Fitting a minibinder to a bacterial GAF domain

How does a small protein grip a surface where greasy side chains lie among rings that can both pack and hydrogen-bond, with acidic groups close by? That is the problem posed by this site on a GAF domain-containing protein from Pseudomonadota. All structures here are computed, and every effect on binding comes from calculation rather than experiment.

The target sequence: MTDWTRSPFEPDIARLRRVPEVEAMLREVCDITGLGFAAIARVTDTHWVACQVLDRIDFGLKAGEELDLKTTICDEIRQCGWHVIIDHASDHPDWRTHHTPAMYGFESYISVPIRRDGEMFGTLCAIDPAPSRQPLALLYPRIQAIADQIAEQLELADDQSRDRQVSTR

The starting binder, 76 residues long: NSFNYVFVKNFEDLMKALEELEEIADKEEAVEIFLAIFNDEKIEELIEERPEEFEEHGIRTAEEARKFFKEFAKEQ

In silico complex, binder last:
């Protein structure tokens, strides 16, 4: 495992760790969707990095860890700029043959972009090995609102960091 | 469900997506969710790809599209 405290993504991870509401936001995502794993990821044209996770299903991914960007649906979201909603991957013609659900072992998935000043920071996502018990599309506005709140908290964290200007190693 | 923008390619696909949402929510809620899912940026992409289809309905911009779908819901 790369020492995430020294990676080029450490500032993004550190900013999110200073946002106490993030754990509650991820809990809300899991509670309203019924999906067992939720994460905030930093997504660039080269990397996918977990900034914060809530893992009720032993998916095993922890904050600071990376996935291979090209294996993720989040790379597709980065490229097209849009959300993805999958209620039942194996029942959908386009998703049942897609490499990502099979590779990571999920049947349900919702992921929305987190944007700062119109630019993509990453994604707020949730997955579960079971199909969703409800149409996830009905929850999209709430999930996107949480993603927007995360973006607002990142802006506040940046302002607070500038005001303090405390040098640490 | 396939409310992903990747699978919506034209005006007819948008209307089918709205109809699908109307089957699982009331019409006012369905339009609200629909416009949240298909936001201004993505609607503008569709208009740029299929301008004639949208122009048939008086739609040249995302703002005009939002007005169209909201007005459609009011007439229901």
């Amino acid at each position: 495992m790369t020492d995430w405290t020294r990676s080029p993504f450490e500032p993004d991870i550190a900013r999110l760790r200073r946002v106490p509401e993030v754990e509650a936001m991820l809990r809300e995502v899991c509670d309203i969707t019924g999906l067992g794993f939720a994460a905030i990821a930093r997504v660039t044209d080269t990397h996918w990095v977990a900034c914060q996770v809530l893992d009720r299903i032993d998916f095993g991914l922890k904050a600071g860890e990376e996935l291979d960007l090209k294996t993720t649906i989040c790379d597709e979201i980065r490229q097209c700029g849009w959300h993805v909603i999958i209620d039942h991957a194996s029942d959908h013609p386009d998703w049942r043959t897609h490499h990502t659900p099979a590779m990571y072992g999920f049947e349900s998935y919702i992921s929305v972009p987190i944007r700062r000043d119109g630019e993509m920071f990453g994604t707020l996502c949730a997955i579960d090995p079971a199909p969703s018990r409800q149409p996830l599309a009905l929850l999209y506005p709430r999930i996107q609102a949480i993603a927007d709140q995360i973006a607002e908290q990142l802006e506040l964290a940046d302002d607070q960091s500038r005001d303090r200007q405390v040098s640490t190693r | 469900n396939s409310f992903n923008y990747v699978f919506v390619k034209n005006f007819e696909d948008l209307m089918k997506a709205l109809e699908e949402l109307e089957e699982i929510a009331d019409k006012e809620e369905a339009v609200e969710i629909f416009l949240a899912i298909f936001n201004d940026e993505k609607i503008e992409e569709l208009i740029e790809e299929r301008p004639e289809e949208f122009e048939e309905h008086g739609i040249r911009t995302a703002e005009e599209a939002r007005k169209f779908f909201k007005e459609f819901a009011k007439e229901q």

Each variant is built from, and compared with, the best design so far, called the parent. Substitutions are always in the binder, and the partners they touch, numbered 76 and above, belong to the target.

1. Binder Ile37, in helix 2, rests against target His83 and Tyr140 and makes a backbone hydrogen bond to His83. How does binding shift, if at all, with p.Ile37Met? The prediction shifts upward, and this variant becomes the parent. Met37 keeps both rings and reaches Ala137, although the hydrogen bond goes and binder Ala36 loses Pro141. A longer, flexible, unbranched side chain probably fills this space better.

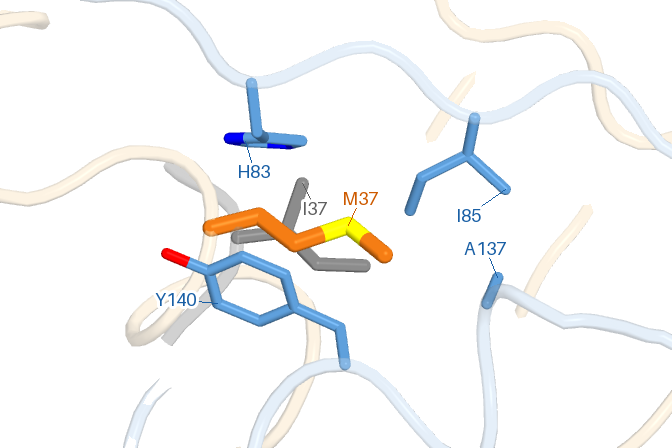
The substitution p.Ile37Met beside His83, Ile85, Ala137 and Tyr140, with the old side chain gray, the new one orange and target residues blue. Throughout, dashed lines are the polar contacts of just the one model drawn; the text counts only contacts that most of the models share.

2. Phe3, in the N-terminal loop, lies on Ala137, while Met37 spans His83, Ala137 and Tyr140. What do p.Phe3Tyr and p.Met37Ile together do to the bound state? The model destabilises it. Tyr3 retains Ala137, but Ile37 falls short of it, making the reversal of the first gain the likelier cause.

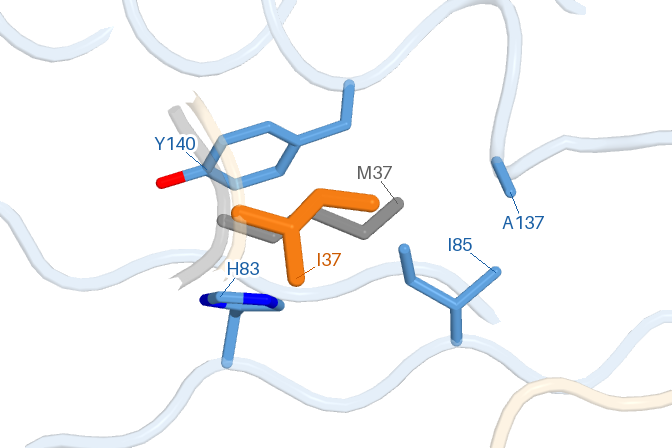
The substitution p.Met37Ile with His83, Ile85, Ala137 and Tyr140.

3. In the same loop, Tyr5 leans on Ile85 and Phe7 grazes Trp82. Does the variant with p.Tyr5Asp and p.Phe7Tyr bind less well than the parent? No, it is predicted to bind about as well, and the parent stays. Asp5 contacts and hydrogen-bonds His83, and Tyr7 hydrogen-bonds Glu76. These exposed bonds may only repay the cost of shedding water and leaving Ile85.

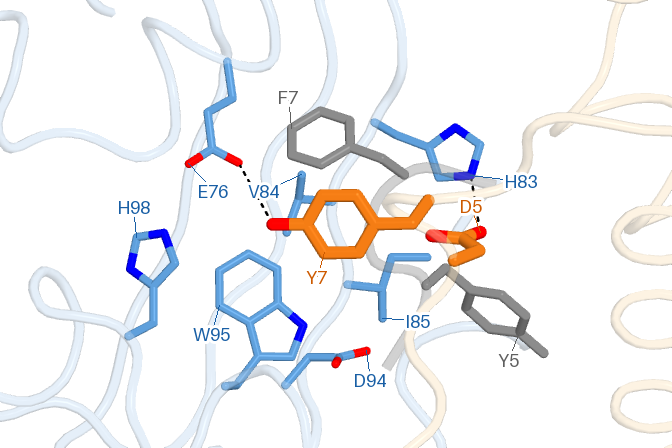
The substitutions p.Tyr5Asp and p.Phe7Tyr among target residues including Glu76, His83 and Ile85.

4. Phe3 touches Ala137, and Ala25, in the loop after helix 1, just brushes Leu138. Is the variant with p.Phe3Leu and p.Ala25Leu a stronger or weaker binder? Far weaker, by prediction. The model cannot place it reliably, so no contacts explain the loss. Crowding by Leu25 is conceivable, but either substitution could be responsible.

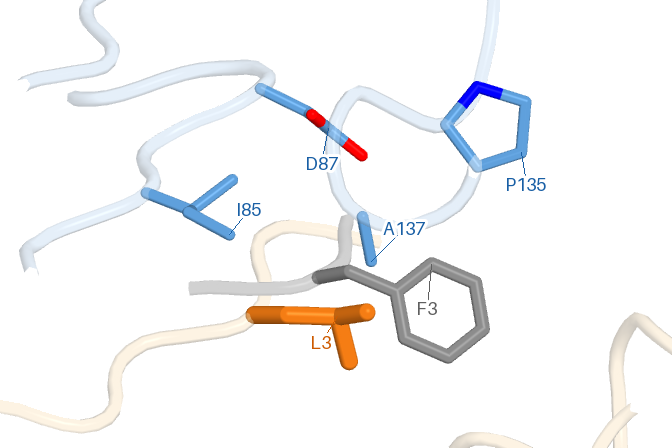
The substitution p.Phe3Leu near Ile85, Asp87, Pro135 and Ala137.

5. Glu64, in helix 5, has no lasting target partner, whereas Met37 sits against His83, Ala137 and Tyr140. Is it fair to say that p.Met37Ile with p.Glu64Asp outperforms the parent? No, it is expected to underperform. Asp64 stays clear of the target. Ile37 regains its backbone hydrogen bond, and binder Asn4 gains a hydrogen bond to Trp95, yet Ala137 is lost again. Methionine's reach seems worth more than those bonds.

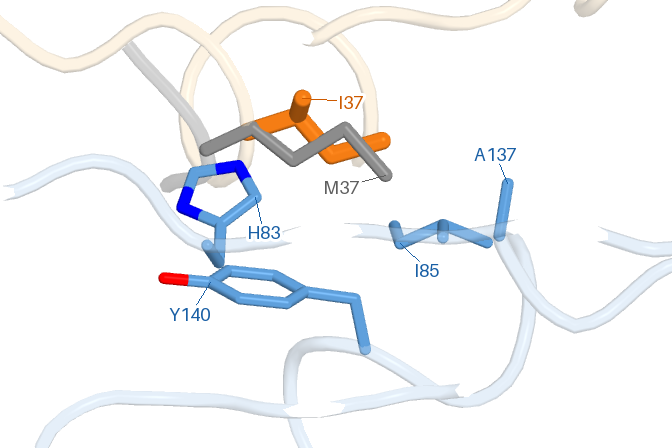
The substitution p.Met37Ile facing His83, Ile85, Ala137 and Tyr140.

6. Ala36, in helix 2, touches Tyr140, and Lys42, in helix 3, lies along Trp82. Which way does binding move with p.Ala36Lys and p.Lys42Arg? Computed binding hardly moves, so neither is kept. Lys36 meets Pro141 instead, while Arg42 stays on Trp82 but approaches the like-charged Arg115. Either long cation can lie on an indole, and repulsion may cancel any benefit.

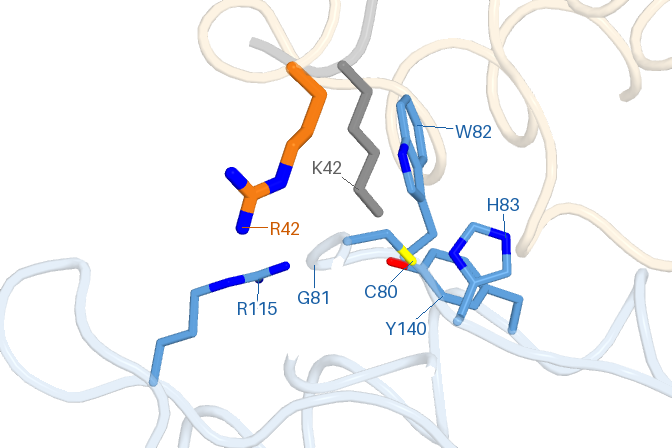
The substitution p.Lys42Arg with Trp82, His83, Arg115 and Tyr140.

7. Phe7 only skims Trp82, and Met37 holds His83, Ala137 and Tyr140. How would you describe the effect of p.Phe7Lys with p.Met37Phe on the complex? It is predicted to be less stable. Lys7 forms a salt bridge with Asp94, and Phe37 keeps both rings but trades Ala137 for Ile85. A rigid ring may fit less well than methionine, though the lysine could share the blame.

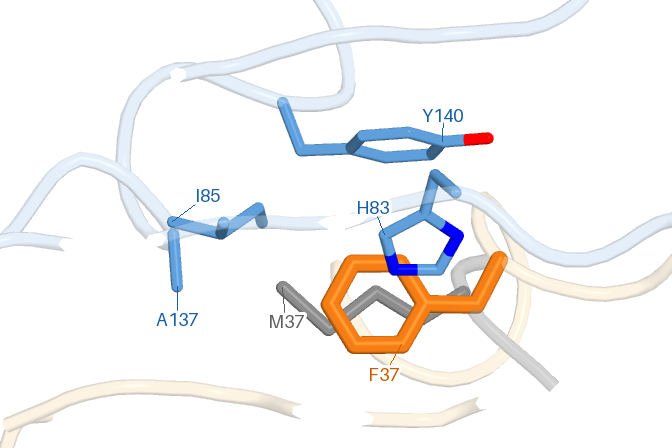
The substitution p.Met37Phe amid His83, Ile85, Ala137 and Tyr140.

8. Loop residues Asn4 and Val6 both rest on Trp95. Do p.Asn4Ser and p.Val6Phe weaken binding? No, modelled binding is about level, and the parent stands. Ser4 faintly touches Ile85 and Ile86, and Phe6 grazes His83. Both leave Trp95 at no evident cost, suggesting that it contributes little in this pose.

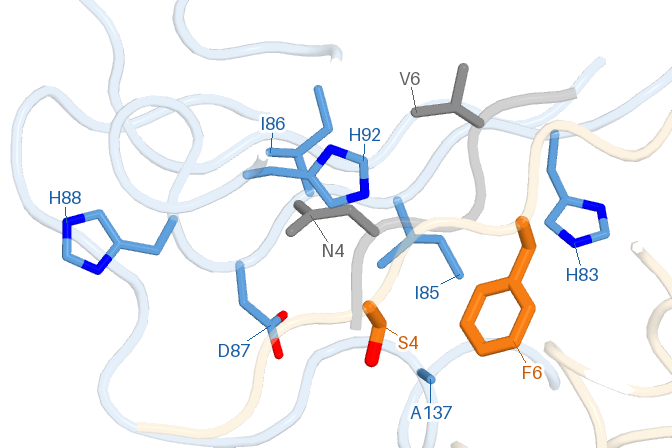
The substitutions p.Asn4Ser and p.Val6Phe near His83, Ile85 and Ile86.

9. Asn1, at the binder's tip, brushes Asp87, and Lys42 lies on Trp82. Do p.Asn1Asp and p.Lys42Leu give a stronger or weaker binder? A weaker one, the calculation says. Asp1 has no stable partner, Leu42 still meets Trp82, and binder Phe3 picks up Ile85. Perhaps Asp87 repels the new acid, or the indole prefers a cationic neighbour; the pair cannot tell us which.

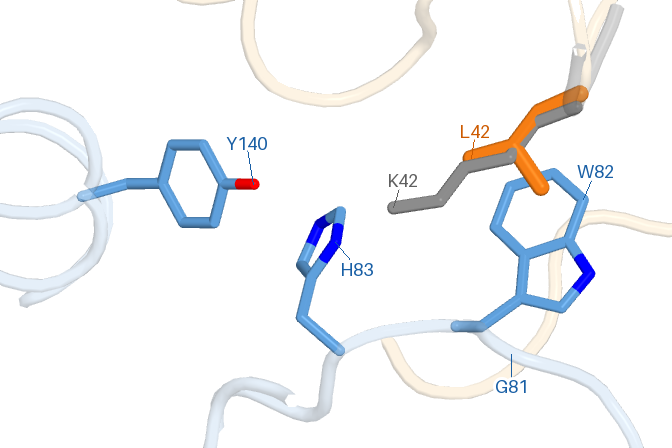
The substitution p.Lys42Leu with Gly81, Trp82, His83 and Tyr140.

10. Phe3 sits on Ala137, and Phe38, in the loop after helix 2, on Trp82. Can we say that p.Phe3Asn with p.Phe38Tyr beats the parent? No, predicted performance is on par, and both are dropped. Asn3 hydrogen-bonds Asp87, and Tyr38 moves to His83. A ring at position 3 thus appears dispensable, at least in this pairing.

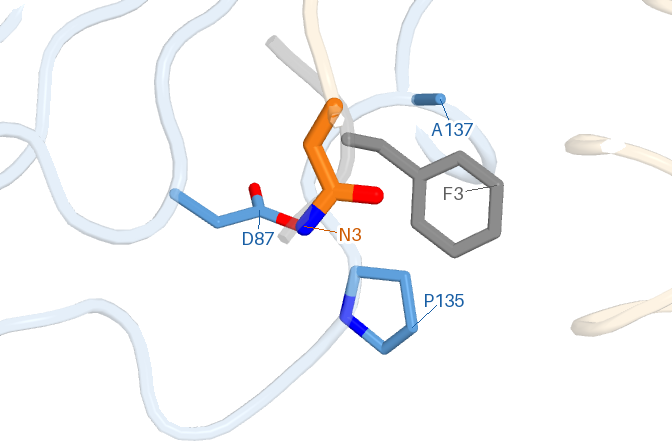
The substitution p.Phe3Asn with Asp87, Pro135 and Ala137.

11. Tyr5 rests on Ile85, and Ile33, in helix 2, on Leu138 and Pro141. How does binding respond to p.Tyr5Lys with p.Ile33Val? Predicted binding rises, giving a new parent. The binder shifts position, Lys5 lies against Cys80 and Trp82, and Val33 keeps both partners. Binder Asn1 and Phe3 gain backbone hydrogen bonds to His92 and His83 respectively, while Asn4 exchanges Trp95 for Val84. The reseated loop plausibly explains the gain, but neither substitution alone can claim it.

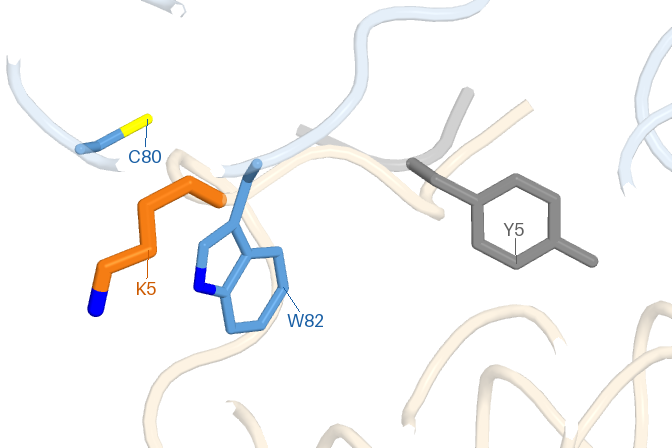
The substitution p.Tyr5Lys with Cys80 and Trp82, the old binder laid onto the new pose.

12. Phe7 now lies against His92 and Asp94, and Leu21, in helix 1, grazes Ala137 and Leu138. What becomes of the bound state with p.Phe7Val and p.Leu21Val? It is greatly destabilised in the model. Neither valine holds the target, the pose moves, and the loop loses both new backbone hydrogen bonds and its Val84 contact. Phe7 may brace that loop, or Leu21 may support the binder's fold.

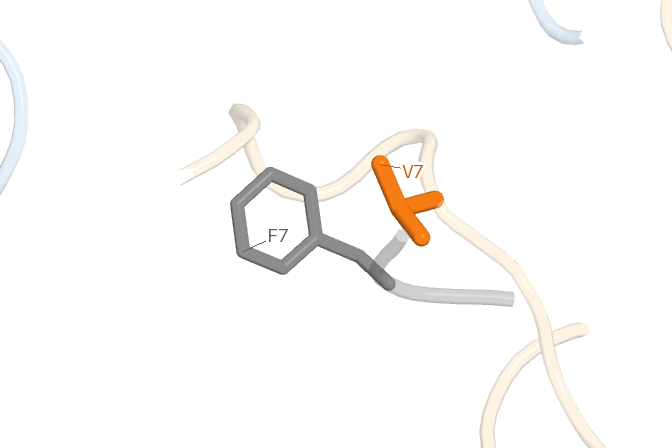
The substitution p.Phe7Val, the old binder laid onto the new pose, with no target residue near enough to draw.

13. Val6 now lacks a regular partner, and Ala36 touches Tyr140 and Pro141. Does the variant with p.Val6Lys and p.Ala36Val bind less well? No, it is predicted to bind better and becomes the parent. Lys6 lightly touches Glu76, Trp95 and His98, and Val36 keeps alanine's partners. Fuller nonpolar packing, attraction to Glu76, or both could account for this.

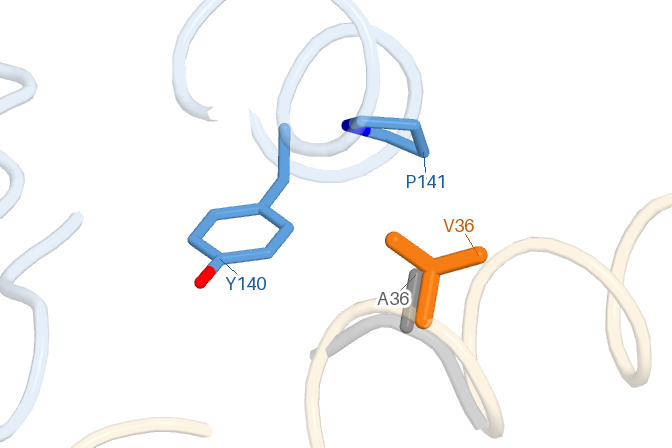
The substitution p.Ala36Val against Tyr140 and Pro141.

14. Phe3 touches Ala137 and hydrogen-bonds His83 through its backbone. Is p.Phe3Tyr alone stronger or weaker? Neither: predicted binding is about the same, and phenylalanine stays. Tyr3 preserves both interactions, while binder Asn1 no longer rests on His92. The hydroxyl apparently adds nothing useful, which supports blaming Ile37 in variant 2.

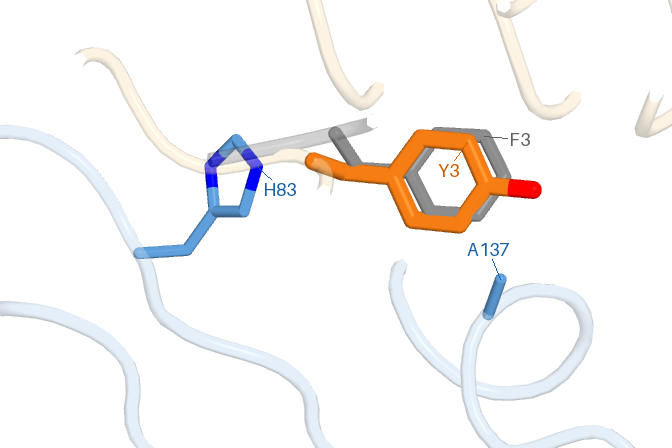
The substitution p.Phe3Tyr with His83 and Ala137.

15. In helix 1, Glu22 makes no persistent target contact, and Ile24 covers Pro135 and Leu138. Would you say that p.Glu22Leu with p.Ile24Leu outperforms the parent? In the prediction it does, and both are kept. Leu22 remains off the target, Leu24 keeps the same partners, and Asn1 loses its packing against His92. The contacts do not explain the gain, though leucine's liking for helices might.

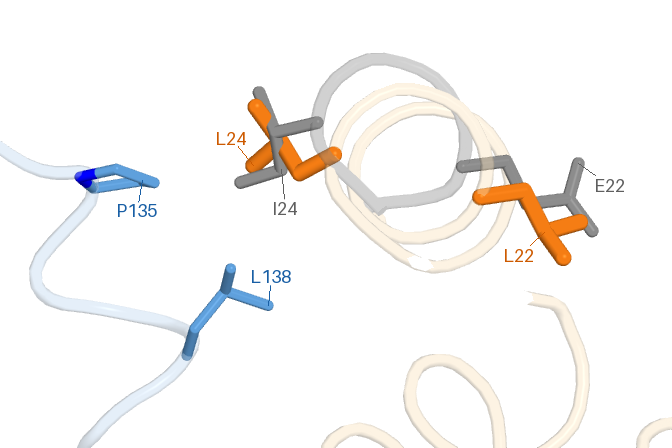
The substitutions p.Ile24Leu and p.Glu22Leu, with target Pro135 and Leu138.

This variant is the best overall, with a confidently modelled interface and far better predicted binding than the start. It carries p.Tyr5Lys, p.Val6Lys, p.Glu22Leu, p.Ile24Leu, p.Ile33Val, p.Ala36Val and p.Ile37Met.

The final sequence: NSFNKKFVKNFEDLMKALEELLELADKEEAVEVFLVMFNDEKIEELIEERPEEFEEHGIRTAEEARKFFKEFAKEQ

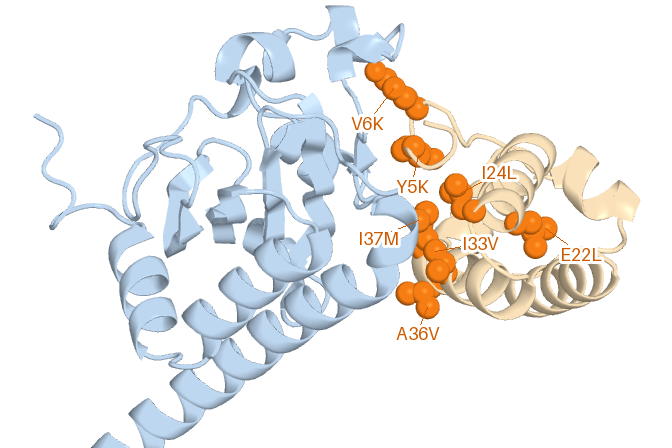
The final complex, with the target pale blue, the binder pale orange and side chains that differ from the start as orange spheres.

What, then, does this target want? The predictions favor flexible methionine at binder position 37, reaching target His83, Ile85, Ala137 and Tyr140, and modest aliphatic side chains at 24, 33 and 36 over the patch formed by Pro135, Leu138, Tyr140 and Pro141. They favor surrounding target Trp82 with nonpolar groups and lysine stems, here binder Lys5, Val8, Phe38, Lys42 and Leu46, with Glu45 hydrogen-bonding the tryptophan and Lys42 hydrogen-bonding His83 and Tyr140. The N-terminal loop is best seated along target His83 to Ile85, with Phe7 against His92 and Asp94.

The predictions disfavor isoleucine at 37. They also warn against four pairs whose members cannot be judged separately: leucines at 3 and 25, valines at 7 and 21, Lys7 with Phe37, and Asp1 with Leu42. A new side-chain hydrogen bond or salt bridge is not in itself a reason to expect tighter binding here.